Mutating an antibody Fv against L-serine dehydratase

The target was L-serine dehydratase from Bacillota: MREYSVFDILGPIMIGPSSSHTAGAARLGKEARNIVGDDFKAIKFYLHGSFAETYKGHGTDRALVAGALGMEPDDEKLRDALNIAKEKGIDIEFIPTDLGEDKHPNTVKMIFTKNDGSEVEVLGSSIGGGNIQIL

The starting Fv, numbered sequentially along each chain, was: VH: QVQLVQSGAEVKKPGSSVKVSCKASGGTYRYYDTHWVRQAPGQGLEWMGGIDGYTGKADYNQRFKGRVTITADESTSTAYMELSSLRSEDTAVYYCAREDGLDYLESTIAYWGQGTLVTVSS VL: DIVMTQTPLSLSVTPGQPASISCRSSQSLQYGDLPANLHWYLQKPGQSPQLLIYFVSNRASGVPDRFSGSGSGTDFTLKISRVEAEDVGVYYCMQEQMRRLTFGQGTKLEIK

Folding the sequences together gives this model.
Amino acid sequence: MREYSVFDILGPIMIGPSSSHTAGAARLGKEARNIVGDDFKAIKFYLHGSFAETYKGHGTDRALVAGALGMEPDDEKLRDALNIAKEKGIDIEFIPTDLGEDKHPNTVKMIFTKNDGSEVEVLGSSIGGGNIQIL
Amino acid sequence: QVQLVQSGAEVKKPGSSVKVSCKASGGTYRYYDTHWVRQAPGQGLEWMGGIDGYTGKADYNQRFKGRVTITADESTSTAYMELSSLRSEDTAVYYCAREDGLDYLESTIAYWGQGTLVTVSS
Amino acid sequence: DIVMTQTPLSLSVTPGQPASISCRSSQSLQYGDLPANLHWYLQKPGQSPQLLIYFVSNRASGVPDRFSGSGSGTDFTLKISRVEAEDVGVYYCMQEQMRRLTFGQGTKLEIK
């Protein structure tokens, strides 16, 4: 792991204690947005392993949503992501689940419901050091 | 910063219900989770359940299954806990407790109400 | 459900001496490189609980540096380097998983 890559993202807010559950989660959400586009009205996050166990207290939920809203990991508005989603009328749901033993513990399946009602699935993992992998 | 003010003490008969309110004021962070924790005389803290400030979905301790209902009114920043089919062993101080942001994105129970004594006696 | 076990349940300390309280969980609270979702609360006589330590080792605002927390996995410790009279009360550890909370039984600290 690069020693300072996450710690060097120093905006007006302090980076959280884990790049895999915060910065990586935000990058996952943002990459999913890049794939899906910005014309969606709902997202279901199916959380696997470590993401499922810890997302509320460690802020992985807000990081994922912030990324899906187009924010960078160092954006000071990340902590407001759920408020912003609600103001935009975007329905957000978090569903702890088991995606199988072959998945990295920091894996999320993101199902976007587009404005026309169609669904797009993005599956990805936060694999350490803020790095992500779309599956 | 955040202040939680609970409704006043209650005296109830067995078999009845009680509804305790918890009004939040101050702070800038919205859609916080609110939890209810009780403490029987001379006993420790026991989690009863909590409600997600964003979704409104409640989770409950199975020991209270079917007797506890937790709700929130976002417009008044007030959470409620209703305990039904009261028994003498439900005599306790009932606390509301609220999550708040800490450092980056972490959150935990940071604020507690003053407690509401509920006495269940014939 | 996760069970949190505190030891000792009661502690009597001479002022100025150290104190140590253990908290053990029935299963690991460790998830990768995250600090455990494990916190300490102090309930002073006649008062509501107050946050003392969050995420294992971080002092809440206004908490003196004589309080420290440590641990990982299933074993966590709260230490007070020099006990003062204002430290009397009941100390609780608390964990959160899946939006569910579990408290330890509490450790009553007294001055002797």

All structures and binding outcomes here were computed predictions, not measurements.

Round 1 tried VH Y31W/Y104M. VH Tyr31 lay against target Asn83 and Lys86, while VH Tyr104 touched Ile13, Ile15, Thr22 and Leu78 and hydrogen-bonded to Pro73 and Arg79. The variant was predicted to bind less readily than the starting design, which remained the template, meaning the best design so far. No reliable pose emerged to explain why.

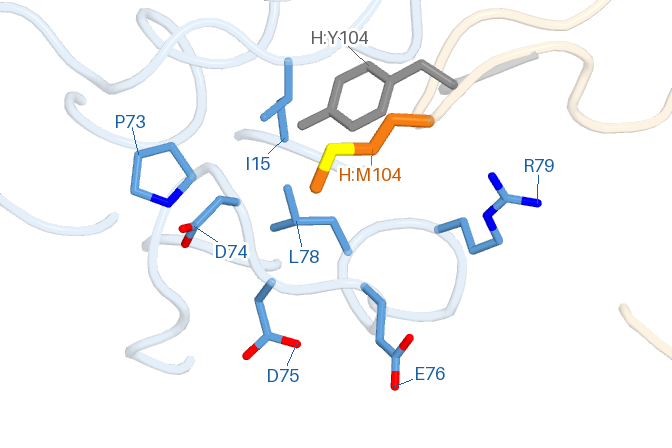
VH Y104M, with the old side chain gray, the new one orange and target residues, including Ile15, Pro73 and Leu78, blue. Here and below, any dashes link polar atoms that lie close in one sampled model; some don't hold up in repeat predictions, and the text doesn't count them.

Round 2 examined VH E106V with VL M98Y. VH Glu106 rested on target Pro17, and VL Met98 on target Glu53 and Pro96. Predicted binding was diminished. The new side chains could not be placed with confidence, so neither the lost charge nor the added ring could be singled out.

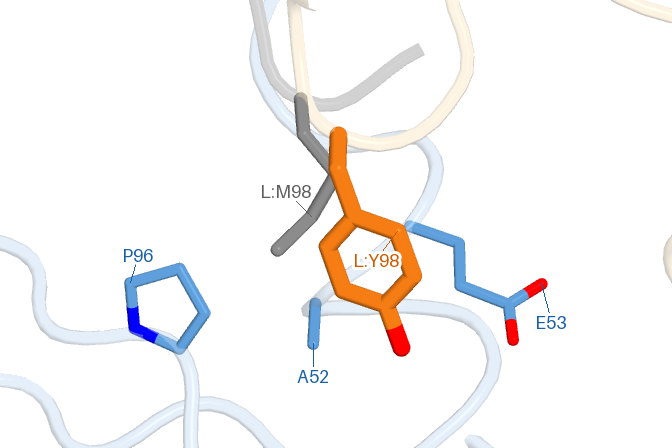
VL M98Y beside target Ala52, Glu53 and Pro96.

Round 3 paired VH Y31F with VL L34Y. VH Tyr31 contacted target Asn83 and Lys86, and VL Leu34 sat among target Ser18, His21, Thr54 and His58. Next to the template, the variant was predicted to bind worse. Its pose was uncertain, leaving crowding at the leucine's site as only a guess.

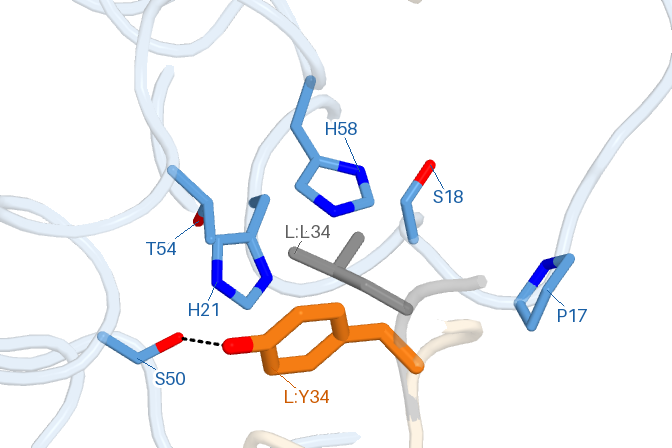
VL L34Y among target Ser18, His21, Thr54 and His58.

Round 4 introduced two tryptophans, VH Y54W and VL L34W. VH Tyr54 leaned on target Leu82, Lys86 and Ile92, while VL Leu34 touched the patch around target His21 and His58. With both in place, the binder appeared to underperform the template in the prediction. Indoles may have been too bulky, but no dependable structure showed it.

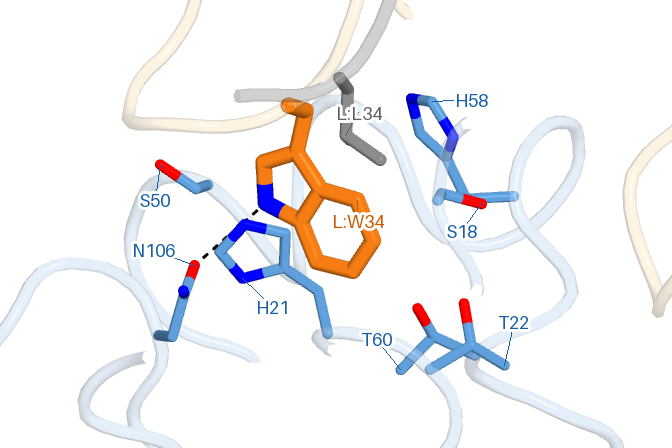
VL L34W near target His21, Thr22 and His58.

Round 5 recombined VH Y104M and VL M98Y, replacing the tyrosine on target Ile15 and Leu78 and the methionine on target Glu53 and Pro96. The binder was now expected to engage the target less readily. Again the pose was unresolved, and the cause with it.

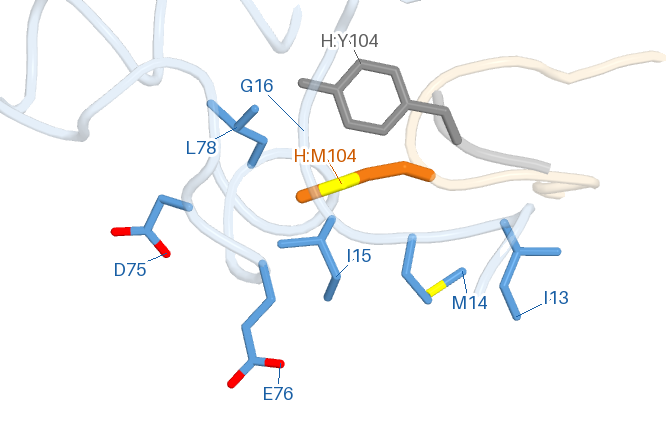
VH Y104M near target Ile13, Ile15 and Leu78.

Round 6 examined VL D33Y/N37K in CDR-L1. VL Asp33 hydrogen-bonded to target Ser18, and VL Asn37 only grazed target Gly57. The pair reduced computed binding. Giving up the aspartate's hydrogen bond was a possible cost, though the new contacts were too uncertain to read.

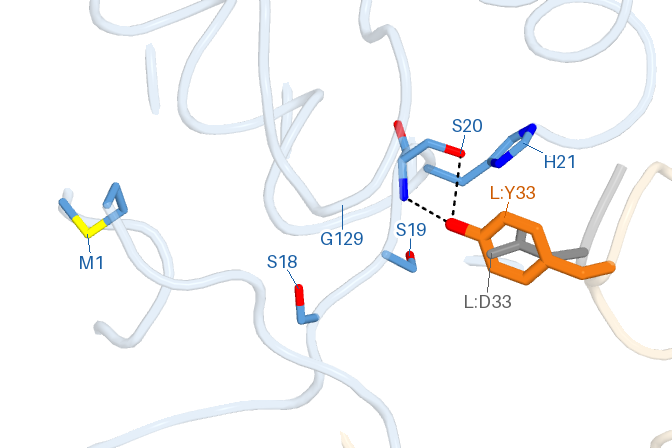
VL D33Y beside target Ser18, Ser20 and His21.

Round 7 tried VH R30K/D103T. VH Arg30 brushed target Asn83, and VH Asp103 made marginal contact with target Met14 and Arg79. Compared with the template, still the starting design, modelled binding was worse. There was no trustworthy pose, and such faint original contacts did not explain the result.

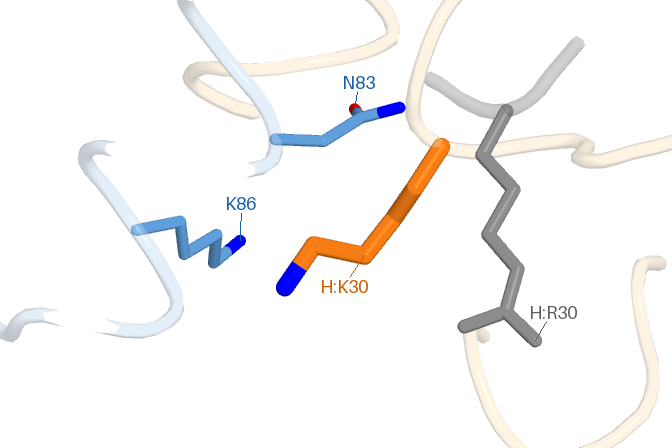
VH R30K, laid onto the earlier design's pose, near target Asn83 and Lys86.

Round 8 brought VH T55N/G101E. VH Thr55 skimmed target Ile92, and VH Gly101 in CDR-H3 had no consistent partner. With these in place, the binder was predicted to outbind the template, and it became the new one. VH Glu101 formed salt bridges with target Arg62 and Arg79, while VH Asn55 stayed peripheral. VH Glu99 replaced VH Asp52 in pairing with target Lys56, and VH Glu106 gained a hydrogen bond to target His58. Offering an acid to two arginines seemed the likeliest benefit, although it was not tested alone.

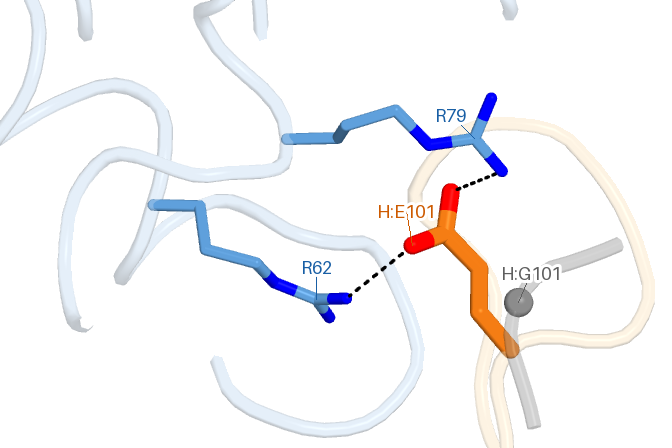
VH G101E with target Arg62 and Arg79.

Round 9 combined VH Y29R with VL L34G. In this template VH Tyr29 touched target Leu82 and Asn83, and VL Leu34 touched target His21, Thr54 and His58. The variant was predicted to bind less readily. VH Arg29 sat near the positive target residues Lys56 and Arg62, and VL Gly34 made no lasting contact. Repulsion and lost packing around target His58 could both have contributed.

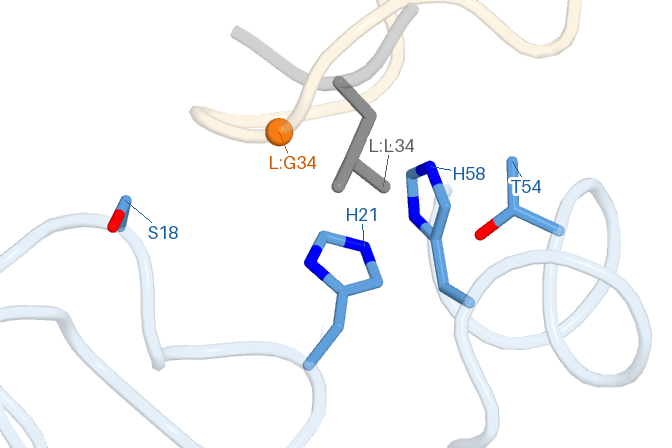
VL L34G with target Ser18, His21, Thr54 and His58.

Round 10 examined VH Y54Q/E106D. VH Tyr54 covered target Leu82, Ala85, Lys86, Asp91 and Ile92 and hydrogen-bonded to the Ile90 backbone, while VH Glu106 bonded to target His58. Predicted binding was greatly diminished, with no credible pose. Glutamine lacks the ring's broad surface and aspartate has less reach than glutamate, so either might have been responsible.

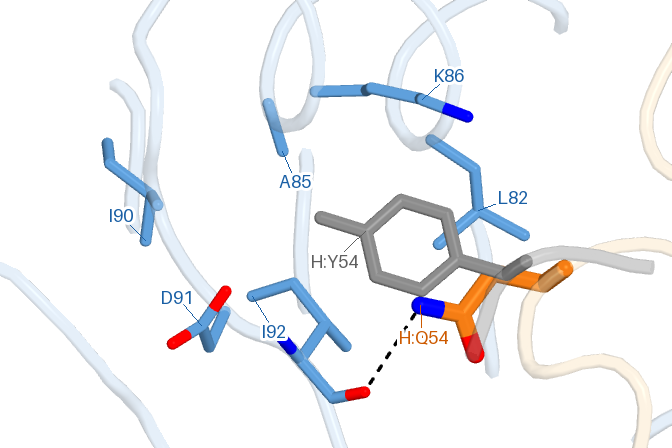
VH Y54Q with target Leu82, Lys86, Ile90 and Ile92.

Round 11 paired VH L105W with VL R99M. VH Leu105 nestled among target Thr22, Arg62, Leu78 and Arg79, and VL Arg99 lay on target Tyr55, near the like charge of Lys56. Next to the template, the variant was computed to bind worse. VH Trp105 reached target Gly16, Pro17 and Ala63 and bonded to the Ile15 backbone, but VL Met99 hardly met the target. VH Glu99 also ceded its salt bridge with target Lys56 to VH Asp52. The added contacts and relieved repulsion apparently did not repay the disturbance.

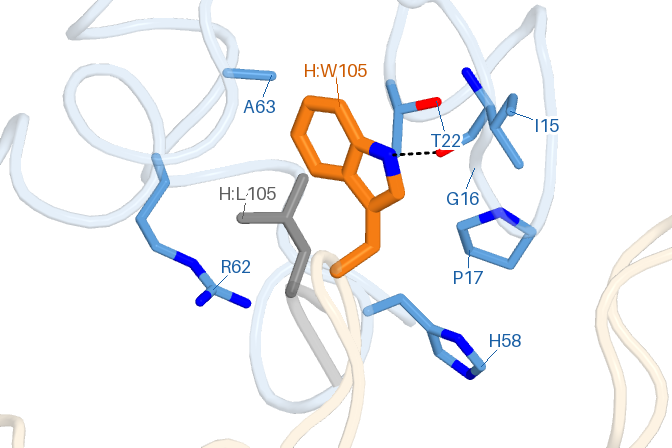
VH L105W among target Ile15, Pro17, Thr22 and Arg62.

Round 12 tried VH S107Y with VL Q97H. VH Ser107 hydrogen-bonded to target Arg62 and, backbone to backbone, to Gly57, while VL Gln97 bonded to and touched target Glu53. With both mutations, the binder was expected to outbind the template, and both were carried forward. VH Tyr107 kept the backbone bond and packed against target Gly57 and Arg62, whereas VL His97 reproduced the glutamine's contacts. That suggested a benefit from the larger side chain at VH 107, without isolating it.

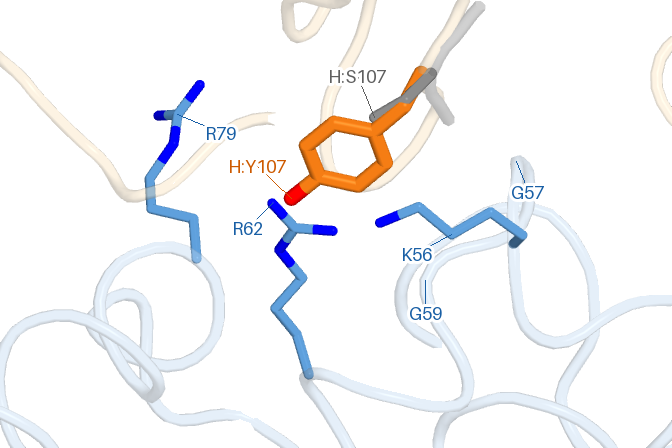
VH S107Y with target Gly57, Gly59 and Arg62.

Round 13 tested VH N55L/E99D. VH Asn55 by then hydrogen-bonded to the target Ile92 backbone, and VH Glu99 paired with target Lys56. The binder was now predicted to bind far less readily. Neither replacement held a steady contact, the pose moved, and VH Tyr54 lost hydrogen bonds to target Lys86 and Ile90. Leucine's side chain cannot hydrogen-bond, and aspartate was perhaps too short to reach the lysine.

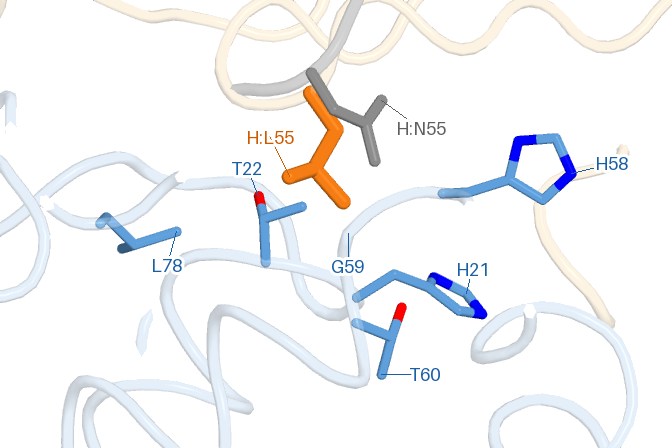
VH N55L, with the old binder laid onto the new pose, and target His21, Thr22, His58 and Leu78.

Round 14 examined VL G32D/N37L. VL Gly32 had no stable contact, and VL Asn37 bonded to the target Lys56 backbone. Modelled binding was enhanced, making this the template. VL Asp32 hydrogen-bonded to target Asn106, VL Leu37 settled against target Thr54, Gly57 and His58, and VL Met98 gained a backbone bond to target Glu53. The new packing and polar contacts together probably outweighed the bonds given up.

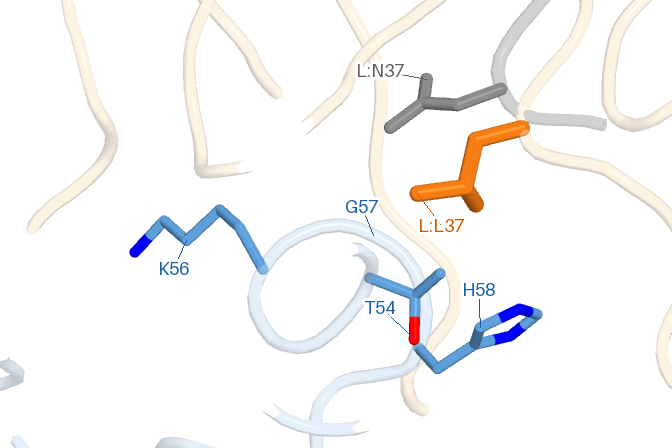
VL N37L with target Thr54, Lys56, Gly57 and His58.

Round 15 combined VH E99D with the reversion VL L37N. VH Glu99 had both packing and a salt bridge with target Lys56, and VL Leu37 covered target Thr54, Gly57 and His58. Relative to the template, predicted binding was far worse. VH Asp99 lost hold of the lysine, and VL Asn37 merely grazed target Gly57. Both variants carrying VH E99D fell sharply, suggesting that reach mattered there, though each had a second mutation.

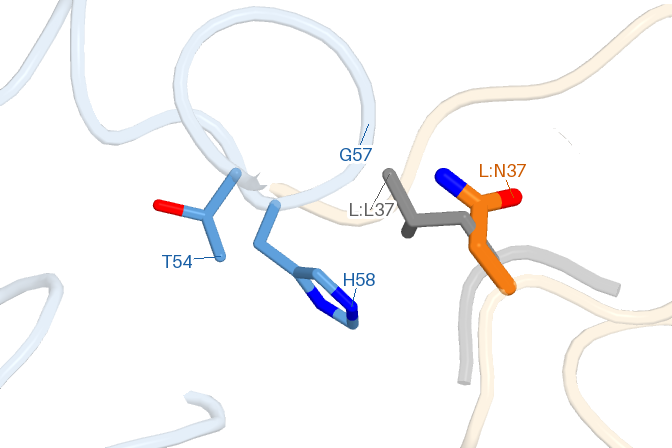
VL L37N with target Thr54, Gly57 and His58.

Round 16 paired VH Y107R with VL D32N. VH Tyr107 contacted target Gly57, Gly59 and Arg62, and VL Asp32 bonded to target Asn106. With these in place, the binder appeared to match the template in predicted binding, and the template was kept. In a shifted pose, VH Arg107 retained the backbone bond to target Gly57, still lay against Arg62 and formed a salt bridge with Asp61, while VL Asn32 touched target Pro105. The new bridge may have offset repulsion from target Arg62 and lost hydrogen bonds.

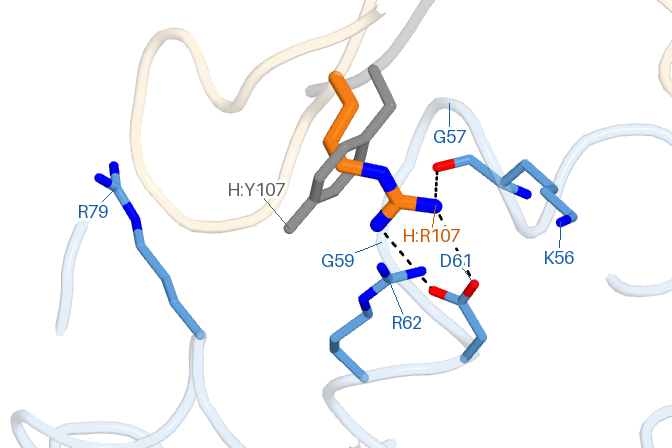
VH Y107R with target Gly57, Asp61 and Arg62.

The best design overall came from round 14, carried VH T55N/G101E/S107Y and VL G32D/N37L/Q97H, and was predicted to bind far better than the start, with a confidently modelled interface: VH: QVQLVQSGAEVKKPGSSVKVSCKASGGTYRYYDTHWVRQAPGQGLEWMGGIDGYNGKADYNQRFKGRVTITADESTSTAYMELSSLRSEDTAVYYCAREDELDYLEYTIAYWGQGTLVTVSS VL: DIVMTQTPLSLSVTPGQPASISCRSSQSLQYDDLPALLHWYLQKPGQSPQLLIYFVSNRASGVPDRFSGSGSGTDFTLKISRVEAEDVGVYYCMQEHMRRLTFGQGTKLEIK

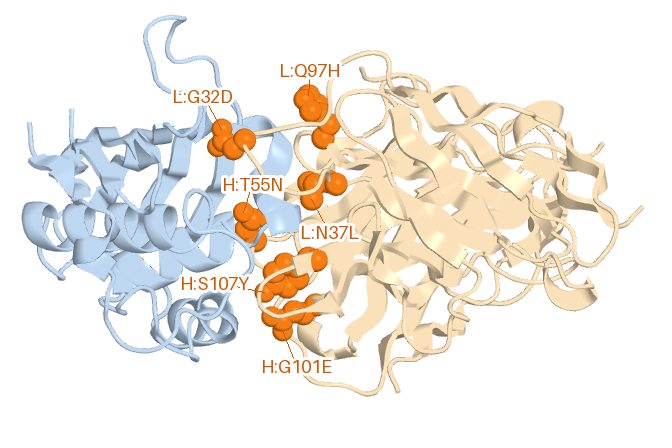
The final complex, with the target pale blue, the binder pale orange and side chains that differ from the start as orange spheres.

The predictions favored acids facing the target's basic residues: VH Asp33 and the longer VH Glu99 at target Lys56, and VH Glu101 at target Arg79. They favored VH Tyr54 across target Leu82 and Ile92, VH Tyr104 and Leu105 around target Ile15, Thr22 and Leu78, and a side chain at VH 107 large enough to lie against target Arg62. Leucines suited VL 34 and 37 around target His58, with small hydrogen-bonding residues at VH 55 and VL 32.

Since mutations always came in pairs, the cautions for single positions remained inferences. The predictions disfavored variants that shortened VH Glu99 or Glu106, replaced VH Tyr54 or Tyr104, enlarged VH Leu105, put arginine at VH 29, or exchanged VL Leu34 for glycine or an aromatic residue.